# Reading a nanobody interface with the protease Prp

The starting design is a nanobody (VHH) modelled against Prp, a ribosomal processing cysteine protease from Bacillota. All three of its CDR loops meet the target, with some help from the framework.

Target sequence: MTSVQFISFAGRLIGFEAWDHTGYAPAGKDIVCAGVSTLVQTTVLGLEKLIGIKVTVNQEKKTGHFYCRIASNTEEEKQVQADFVLHLTYLGLQQIATEYKDYVRVSIKEVEKNEV

Starting design: QVQLVETGGGLVQPGGSLRLSCTASGFTFSTSAMNWVRQAPGKGLEWLSGISAYLGITYYADSVKGRFTISRDNAKNTLYLQMNSLQPDDTAVYFCAKLNPIDYDEDEESNFAIWGQGTQVTVSS

The predicted pose of the binder on its target:
Amino acid sequence: MTSVQFISFAGRLIGFEAWDHTGYAPAGKDIVCAGVSTLVQTTVLGLEKLIGIKVTVNQEKKTGHFYCRIASNTEEEKQVQADFVLHLTYLGLQQIATEYKDYVRVSIKEVEKNEV
Amino acid sequence: QVQLVETGGGLVQPGGSLRLSCTASGFTFSTSAMNWVRQAPGKGLEWLSGISAYLGITYYADSVKGRFTISRDNAKNTLYLQMNSLQPDDTAVYFCAKLNPIDYDEDEESNFAIWGQGTQVTVSS
């Protein structure tokens, strides 16, 4: 089961972390994994290429680990745009989790100033 | 001009309830994450609750979780806080707030824009 946890600060999404594999099918045949991977990678592209935000990205493909966080000094207008993109990804991942309940789980963690 | 007007405060007995309202103008309310903060006598600002701009996803500080409920009505540019099981420790001035540009290492007060007078909530026997 892949877990995806979004990070929220004062009601604004600022990033996400994902870990583990879906376990739906073997590597190369897992359509659930492909859907999740496409959504999270497209999110990073949107943040970097469309909005022009600097993001911190860490990835370990063998564990299914993926981490993405927008830079803490990001301008207000770009943070509003990032919030929209991250909510779009959240919606898409929730739809996958609804269809494939045993393979994908989505959650949101609200963080305080000292945890970010 | 950004303006936030808080109403609905008052004096209640312990265990009582109040509903706060915040009417917003001068910015796009529907695309702004909104929050409630409070300031008790002689204390700094305490974040209580937030609601996302999109999907209306709600967040609560541990001190108020289960007792307070945040909501919004984008058509009326209005933020709400339903407060139940009020205790003397909840005595404070309550403000609605919009998040400012973030430096996560700055003081908590600098993270919120507060343009209203707030509304006084007093919980006493």
């Amino acid at each position: 089961m892949t877990s995806v946890q979004f990070i929220s600060f004062a009601g604004r999404l600022i990033g996400f972390e994902a870990w583990d594999h879906t376990g739906y099918a073997p590597a190369g045949k897992d359509i659930v994994c492909a859907g999740v991977s496409t959504l999270v990678q497209t999110t990073v592209l949107g943040l970097e290429k469309l909005i022009g935000i600097k993001v911190t990205v860490n990835q370990e493909k063998k564990t299914g680990h993926f981490y993405c966080r927008i830079a803490s000094n990001t301008e207000e207008e770009k943070q509003v745009q990032a919030d929209f993109v991250l909510h779009l990804t959240y919606l898409g991942l929730q739809q996958i989790a609804t269809e494939y309940k045993d393979y994908v789980r989505v959650s949101i963690k609200e963080v305080e100033k000292n945890e970010v | 001009q950004v303006q936030l007007v808080e109403t609905g405060g008052g004096l209640v007995q312990p265990g009582g309830s109040l509903r706060l309202s915040c009417t917003a103008s001068g910015f796009t309310f529907s695309t702004s994450a909104m929050n409630w903060v409070r300031q008790a006598p002689g204390k700094g600002l305490e974040w209580l609750s937030g609601i996302s701009a999109y999907l209306g996803i709600t967040y609560y500080a541990d001190s108020v979780k289960g007792r307070f409920t945040i909501s919004r009505d984008n058509a009326k540019n209005t933020l709400y806080l339903q407060m139940n099981s009020l205790q003397p420790d909840d005595t404070a001035v309550y403000f609605c707030a919009k998040l400012n540009p973030i430096d996560y290492d700055e003081d908590e007060e600098s993270n919120f824009a507060i343009w209203g007078q707030g509304t006084q909530v007093t919980v006493s026997s």

Residues are numbered sequentially along each chain, not by an antibody scheme. Binder residues A33 and N35 of CDR1, with L99 and F112 of CDR3, surround the target's turn at A10 and G11. In CDR2, Y54 and L55 lie along the target helix bearing D83, F84, H87, Y90 and L91, while I57 and Y59 reach the strand bearing target I108. Binder K98 forms a salt bridge with target E76.

All structures and binding effects described here are computed predictions, not laboratory measurements. Each variant makes one mutation in the binder and is compared with the working design, the best one up to that point.

## 1. E108F

What happens when a CDR3 glutamate becomes phenylalanine?

With E108F, predicted affinity rises sharply. The glutamate has no lasting contact with the target, whereas the ring rests against target F9, E112 and K113. Elsewhere, binder N100 and I102 engage target R12, and binder Y54 gains a hydrogen bond to the backbone of target V80. The ring probably buries nonpolar surface that a carboxylate cannot use. This variant becomes the working design.

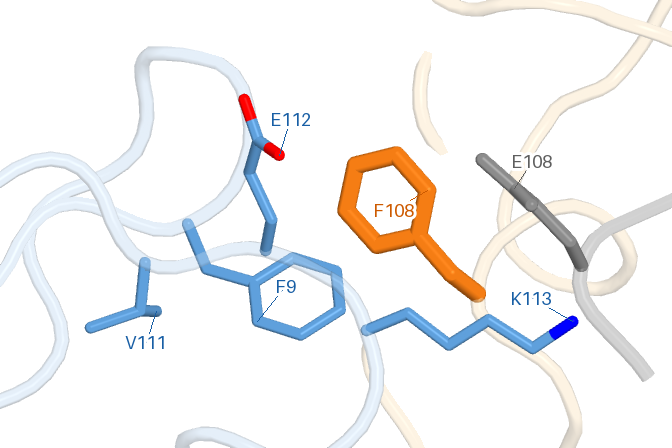
E108F, with the old side chain in gray, the new one in orange, and target F9, V111, E112 and K113 in blue. Dashes in these pictures mark polar contacts in a single prediction; only those that persist from model to model count as bonds in the text.

## 2. Y54K

How does lysine fare in place of this CDR2 tyrosine?

Predicted binding is much weaker with Y54K. The tyrosine lies against target D83, F84 and H87 and hydrogen-bonds to the V80 backbone. Lysine holds none of these contacts, even with the acidic D83 nearby, which suggests that this helix face prefers a broad, largely nonpolar partner to a flexible charge. The working design keeps Y54.

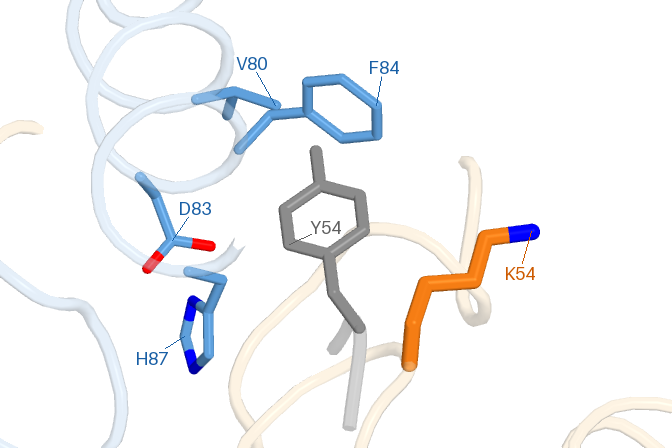
Y54K beside target V80, D83, F84 and H87.

## 3. L55Y

What follows when the neighboring leucine becomes tyrosine?

L55Y is far less likely to bind, by the model, and is set aside. Leucine sits against target H87 and Y90, while tyrosine meets L91 instead. Binder Y54 also loses its hydrogen bond to target V80, so the larger side chain may shift CDR2 along the helix.

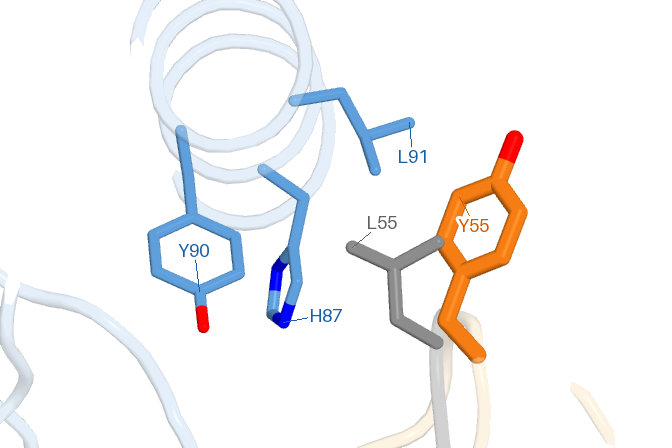
L55Y with target H87, Y90 and L91.

## 4. T31Y

What does a tyrosine do in place of this CDR1 threonine?

T31Y leaves predicted affinity about the same. Both side chains only graze target V80, so the position seems to lie at the rim, where extra bulk finds little to cover. T31 stays.

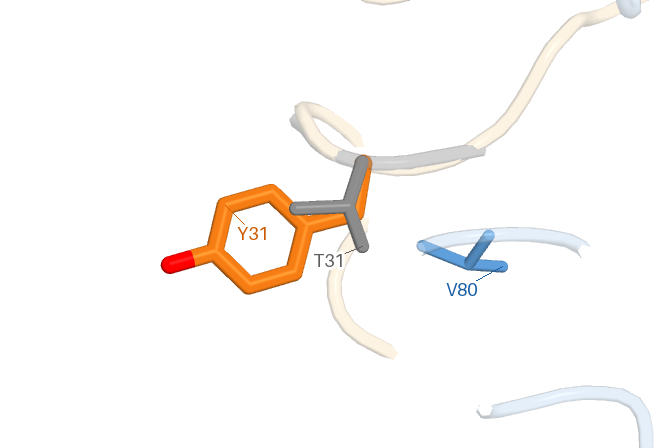
T31Y near target V80.

## 5. N35R

How does the design respond to arginine at position 35?

Predicted affinity falls steeply with N35R. The asparagine nestles against target A10 and hydrogen-bonds to its backbone. With arginine, the model cannot place the nanobody reliably, so there are no new contacts to interpret. A long, charged side chain plausibly has no room so close to the turn. N35 is retained.

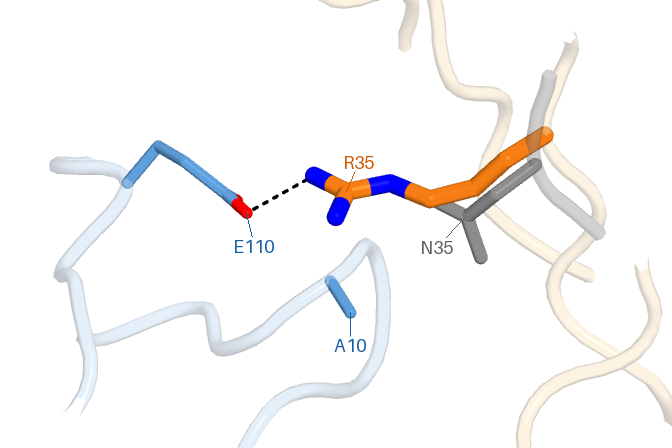
N35R with target A10 and E110.

## 6. I102Y

What comes of exchanging a CDR3 isoleucine for tyrosine?

I102Y has lower predicted affinity and is not kept. The isoleucine touches target F9, R12 and Q79, and its backbone hydrogen-bonds to target N73 and Q79. Tyrosine makes no stable contact, and binder D103 and Y104 lose their hydrogen bonds to target S72 and I70, respectively. The ring appears to fit poorly and to dislodge this stretch of the loop.

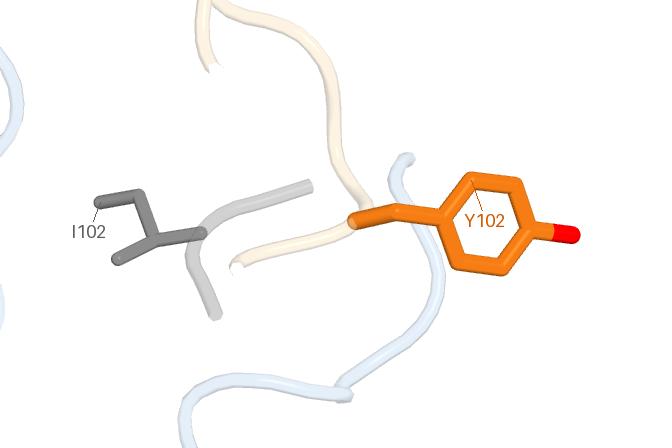
I102Y, with the old binder overlaid on the new pose and no target residue near enough to draw.

## 7. F112D

What if the binder's F112, late in CDR3, becomes aspartate?

F112D makes predicted binding far weaker. The phenylalanine covers target A10, and aspartate does not take its place. Binder L99 and N100 lose their hold on target R12, while binder K98 comes close to that like charge. The ring may therefore both shield the turn and brace CDR3. It stays in the working design.

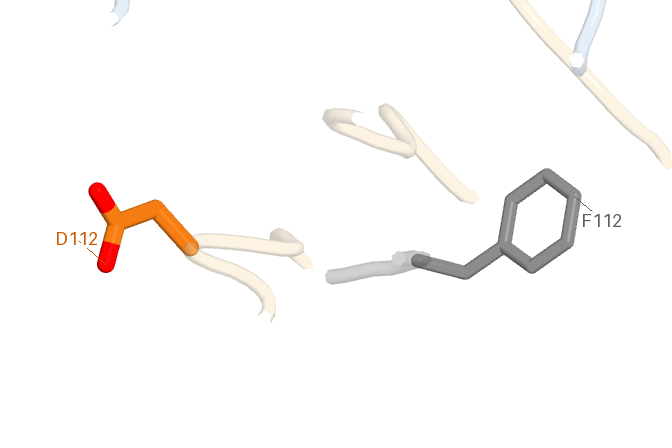
F112D, with the old binder superimposed on the new pose and no target residue within drawing range.

## 8. L99Q

How does glutamine compare with leucine at position 99?

Predicted affinity is much lower for L99Q, so leucine remains. Both residues contact target A10 and R12, although binder N100 loses its backbone hydrogen bond to R12. The contacts alone hardly explain so large a drop. One possibility is the cost of burying a polar amide without partners to replace the water it sheds.

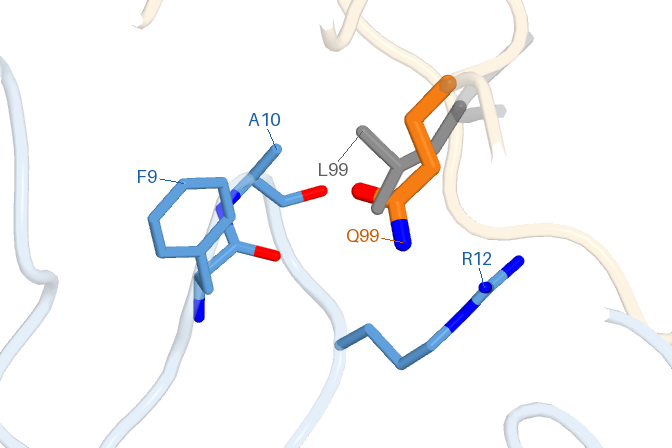
L99Q against target F9, A10 and R12.

## 9. Y59V

What is the effect of valine in place of the tyrosine at position 59?

Predicted binding is essentially unchanged by Y59V. Tyrosine spans target S8, G11, I108 and E110, while valine meets A10 and E110. Binder S52 and A53 gain hydrogen bonds to target H87 as binder Y54 and N100 lose theirs to target V80 and R12, so gains and losses may cancel. The working design keeps Y59.

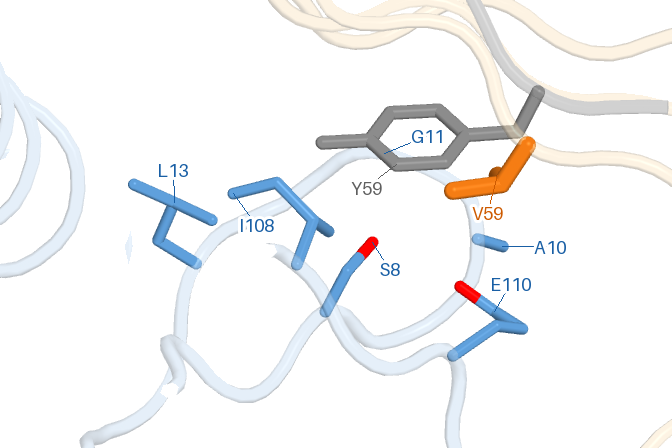
Y59V among target S8, A10, G11, L13, I108 and E110.

## 10. Y54F

What happens when tyrosine 54 becomes phenylalanine?

Predicted affinity is higher with Y54F. The ring still lies against target D83, F84 and H87. The hydrogen bond to target V80 disappears, and the binder backbone at this position forms one with target H87. The hydroxyl thus appears dispensable, and the plain ring may settle more comfortably on the helix. Y54F joins E108F in the working design.

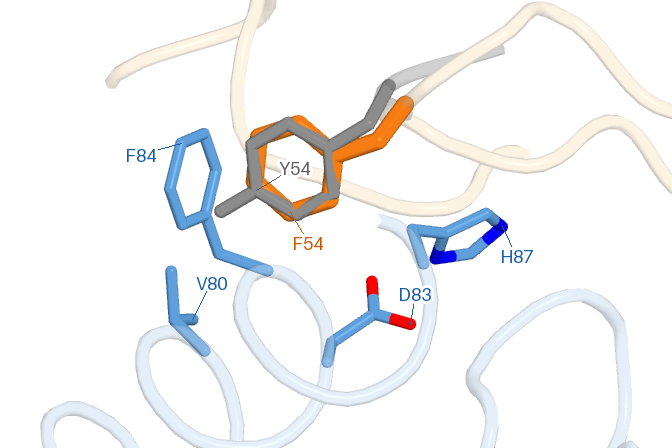
Y54F alongside target V80, D83, F84 and H87.

## 11. N100G

How does glycine fare in place of this CDR3 asparagine?

The N100G variant is more likely to bind, by the model. Either residue hydrogen-bonds to target R12 through its backbone, so the visible gains lie elsewhere: binder F54 reaches target V80, binder L55 reaches target L91, and binder F108 reaches target A10. Glycine allows backbone angles that other residues disfavor, which may let the nanobody seat more closely. The working design now carries E108F, Y54F and N100G.

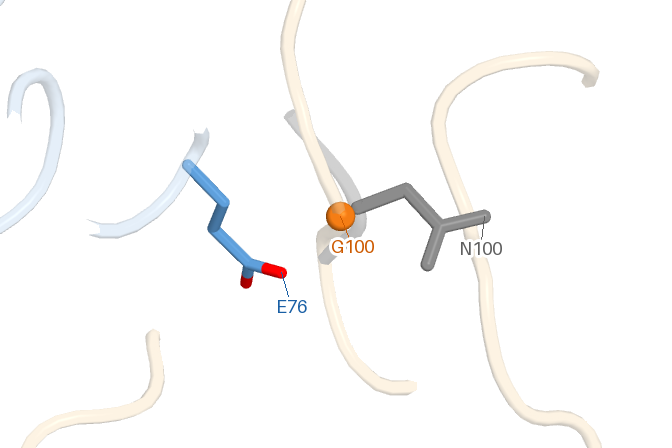
N100G near target E76.

## 12. A33R

What follows when the CDR1 alanine at position 33 becomes arginine?

With A33R, the nanobody is much less likely to bind, by the model. Alanine sits directly against target G11, and the arginine variant yields no trustworthy bound arrangement. Because glycine has no side chain, the two proteins can approach closely here, probably leaving space for only a small residue. A33 stays.

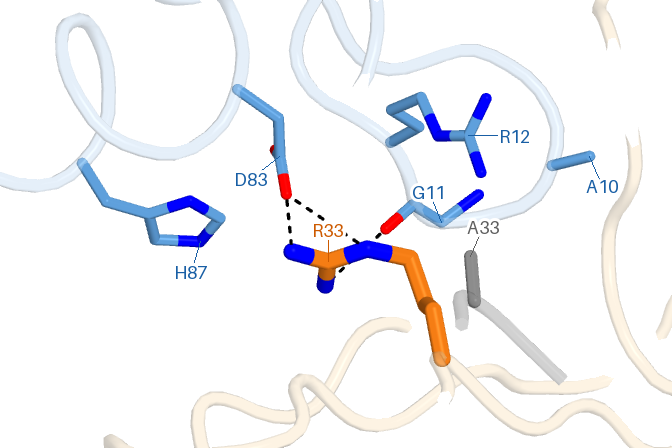
A33R with target A10, G11, R12, D83 and H87.

## 13. L99F

What does phenylalanine do in place of leucine 99?

Predicted affinity falls a long way with L99F, which is dropped. Leucine fits against target F9, A10 and R12. The ring keeps only A10, although its backbone hydrogen-bonds to R12, and binder I102 loses its backbone pairing with target N73. Taken with L99Q, this suggests that the site selects for shape as well as nonpolar character.

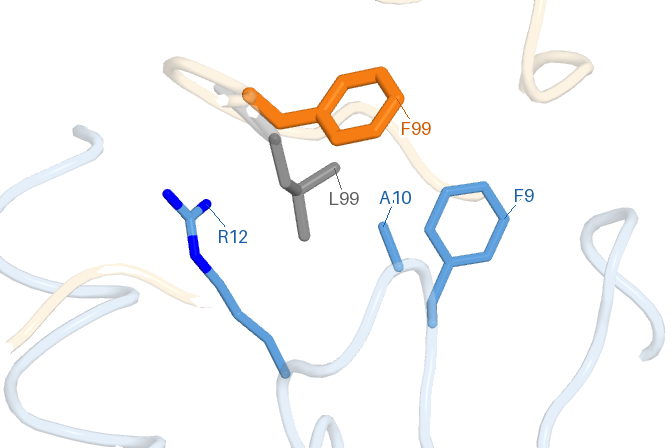
L99F beside target F9, A10 and R12.

## 14. P101K

How does the design respond when a CDR3 proline becomes lysine?

P101K brings no appreciable change in predicted affinity. Proline touches target E76, while lysine stretches along target N73, T74, E75 and E76 and hydrogen-bonds to N73. The wider contact yields no clear benefit, perhaps because ordering a flexible side chain and giving up proline's rigidity offset it. P101 is kept.

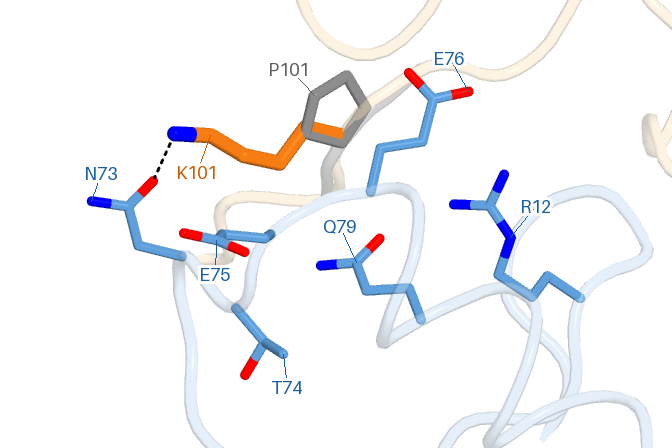
P101K with target R12, N73, T74, E75, E76 and Q79.

## 15. F54L

How does leucine compare with phenylalanine at position 54?

Predicted binding is weaker with F54L. Leucine preserves the contacts with target D83, F84 and H87, but it misses V80 and lacks the backbone hydrogen bond to H87. A smaller nonpolar side chain seems to do only part of the ring's job. The working design retains F54.

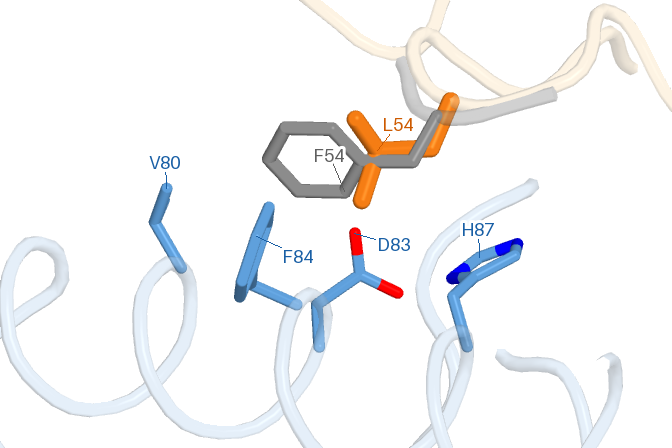
F54L against target V80, D83, F84 and H87.

## 16. A33Y

What if alanine 33 becomes tyrosine?

Predicted affinity is far lower for A33Y, and alanine remains. Tyrosine keeps the contact with target G11, extends to R12, V80 and D83, and hydrogen-bonds to D83. Meanwhile, binder F54 loses target D83 and H87, including its backbone hydrogen bond. The new ring apparently gains its contacts by displacing a more useful one from the helix.

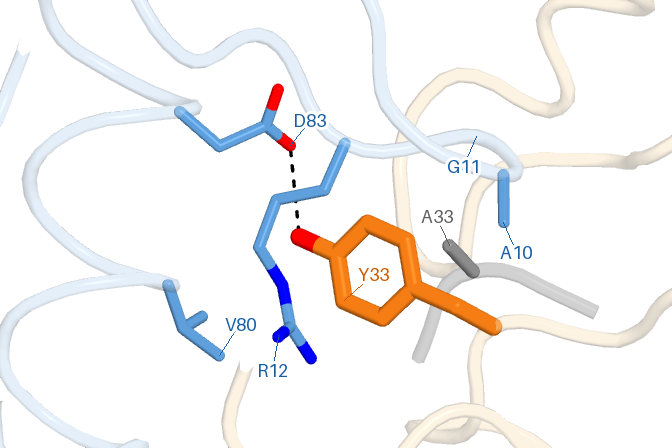
A33Y among target A10, G11, R12, V80 and D83.

## 17. G100P

What comes of exchanging glycine 100 for proline?

G100P makes predicted binding much weaker and is not carried forward. Glycine's backbone hydrogen bond to target R12 is lost, and proline only brushes target R12 and Q79. The salt bridge between binder E109 and target K113 also goes. Proline restricts the backbone and has no amide hydrogen, and either feature could upset the loop's bound shape.

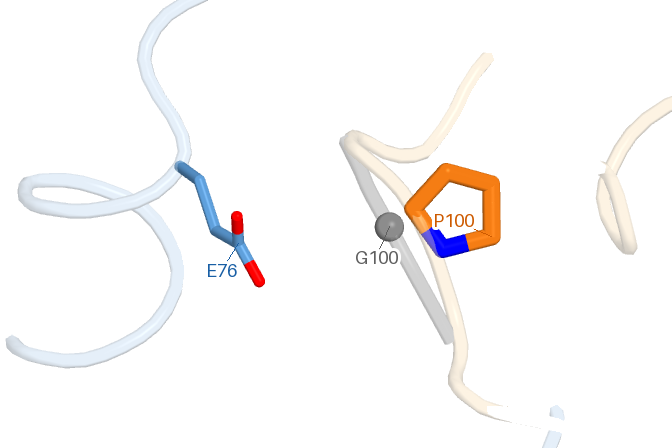
G100P near target E76.

## The final design

The best design in the series is variant 11, which combines Y54F, N100G and E108F. Its predicted affinity is far higher than that of the starting design, and its interface is modelled with confidence.

Final sequence: QVQLVETGGGLVQPGGSLRLSCTASGFTFSTSAMNWVRQAPGKGLEWLSGISAFLGITYYADSVKGRFTISRDNAKNTLYLQMNSLQPDDTAVYFCAKLGPIDYDEDFESNFAIWGQGTQVTVSS

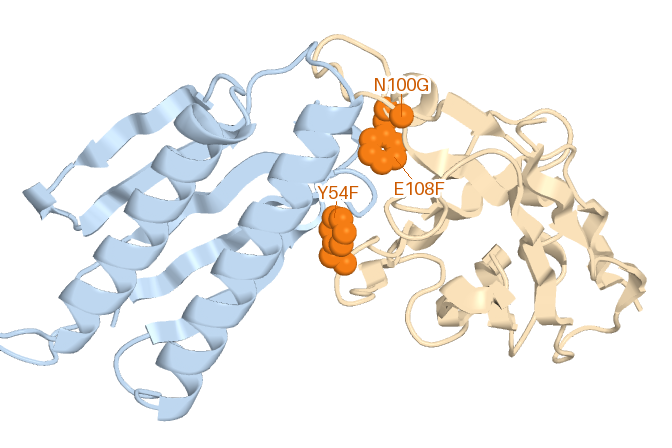
The whole final complex, with the target in pale blue, the binder in pale orange, and the side chains that differ from the start as orange spheres.

## What Prp wants from a binder

Around the target's F9 to R12 segment, the predictions favor a close fit from the binder: a small residue at 33, an asparagine at 35 that bonds to the target backbone, leucine at 99, and phenylalanines at 108 and 112. On the target helix from V80 to L91, they favor a nonpolar aromatic ring at binder position 54 and leucine at 55. Within CDR3, they favor glycine at 100 and isoleucine at 102, with backbone hydrogen bonds to target R12, N73 and Q79. Binder K98 and E109 add salt bridges to target E76 and K113, though no variant tests them directly.

Binder positions 31, 59 and 101 tolerate the substitutions tried, without clear gain. The predictions disfavor bulkier residues at 33, 35, 55, 99 and 102, lysine at 54, aspartate at 112, a polar amide at 99, and proline at 100. Overall, they favor side chains that cover nonpolar surface while leaving their neighbors in place.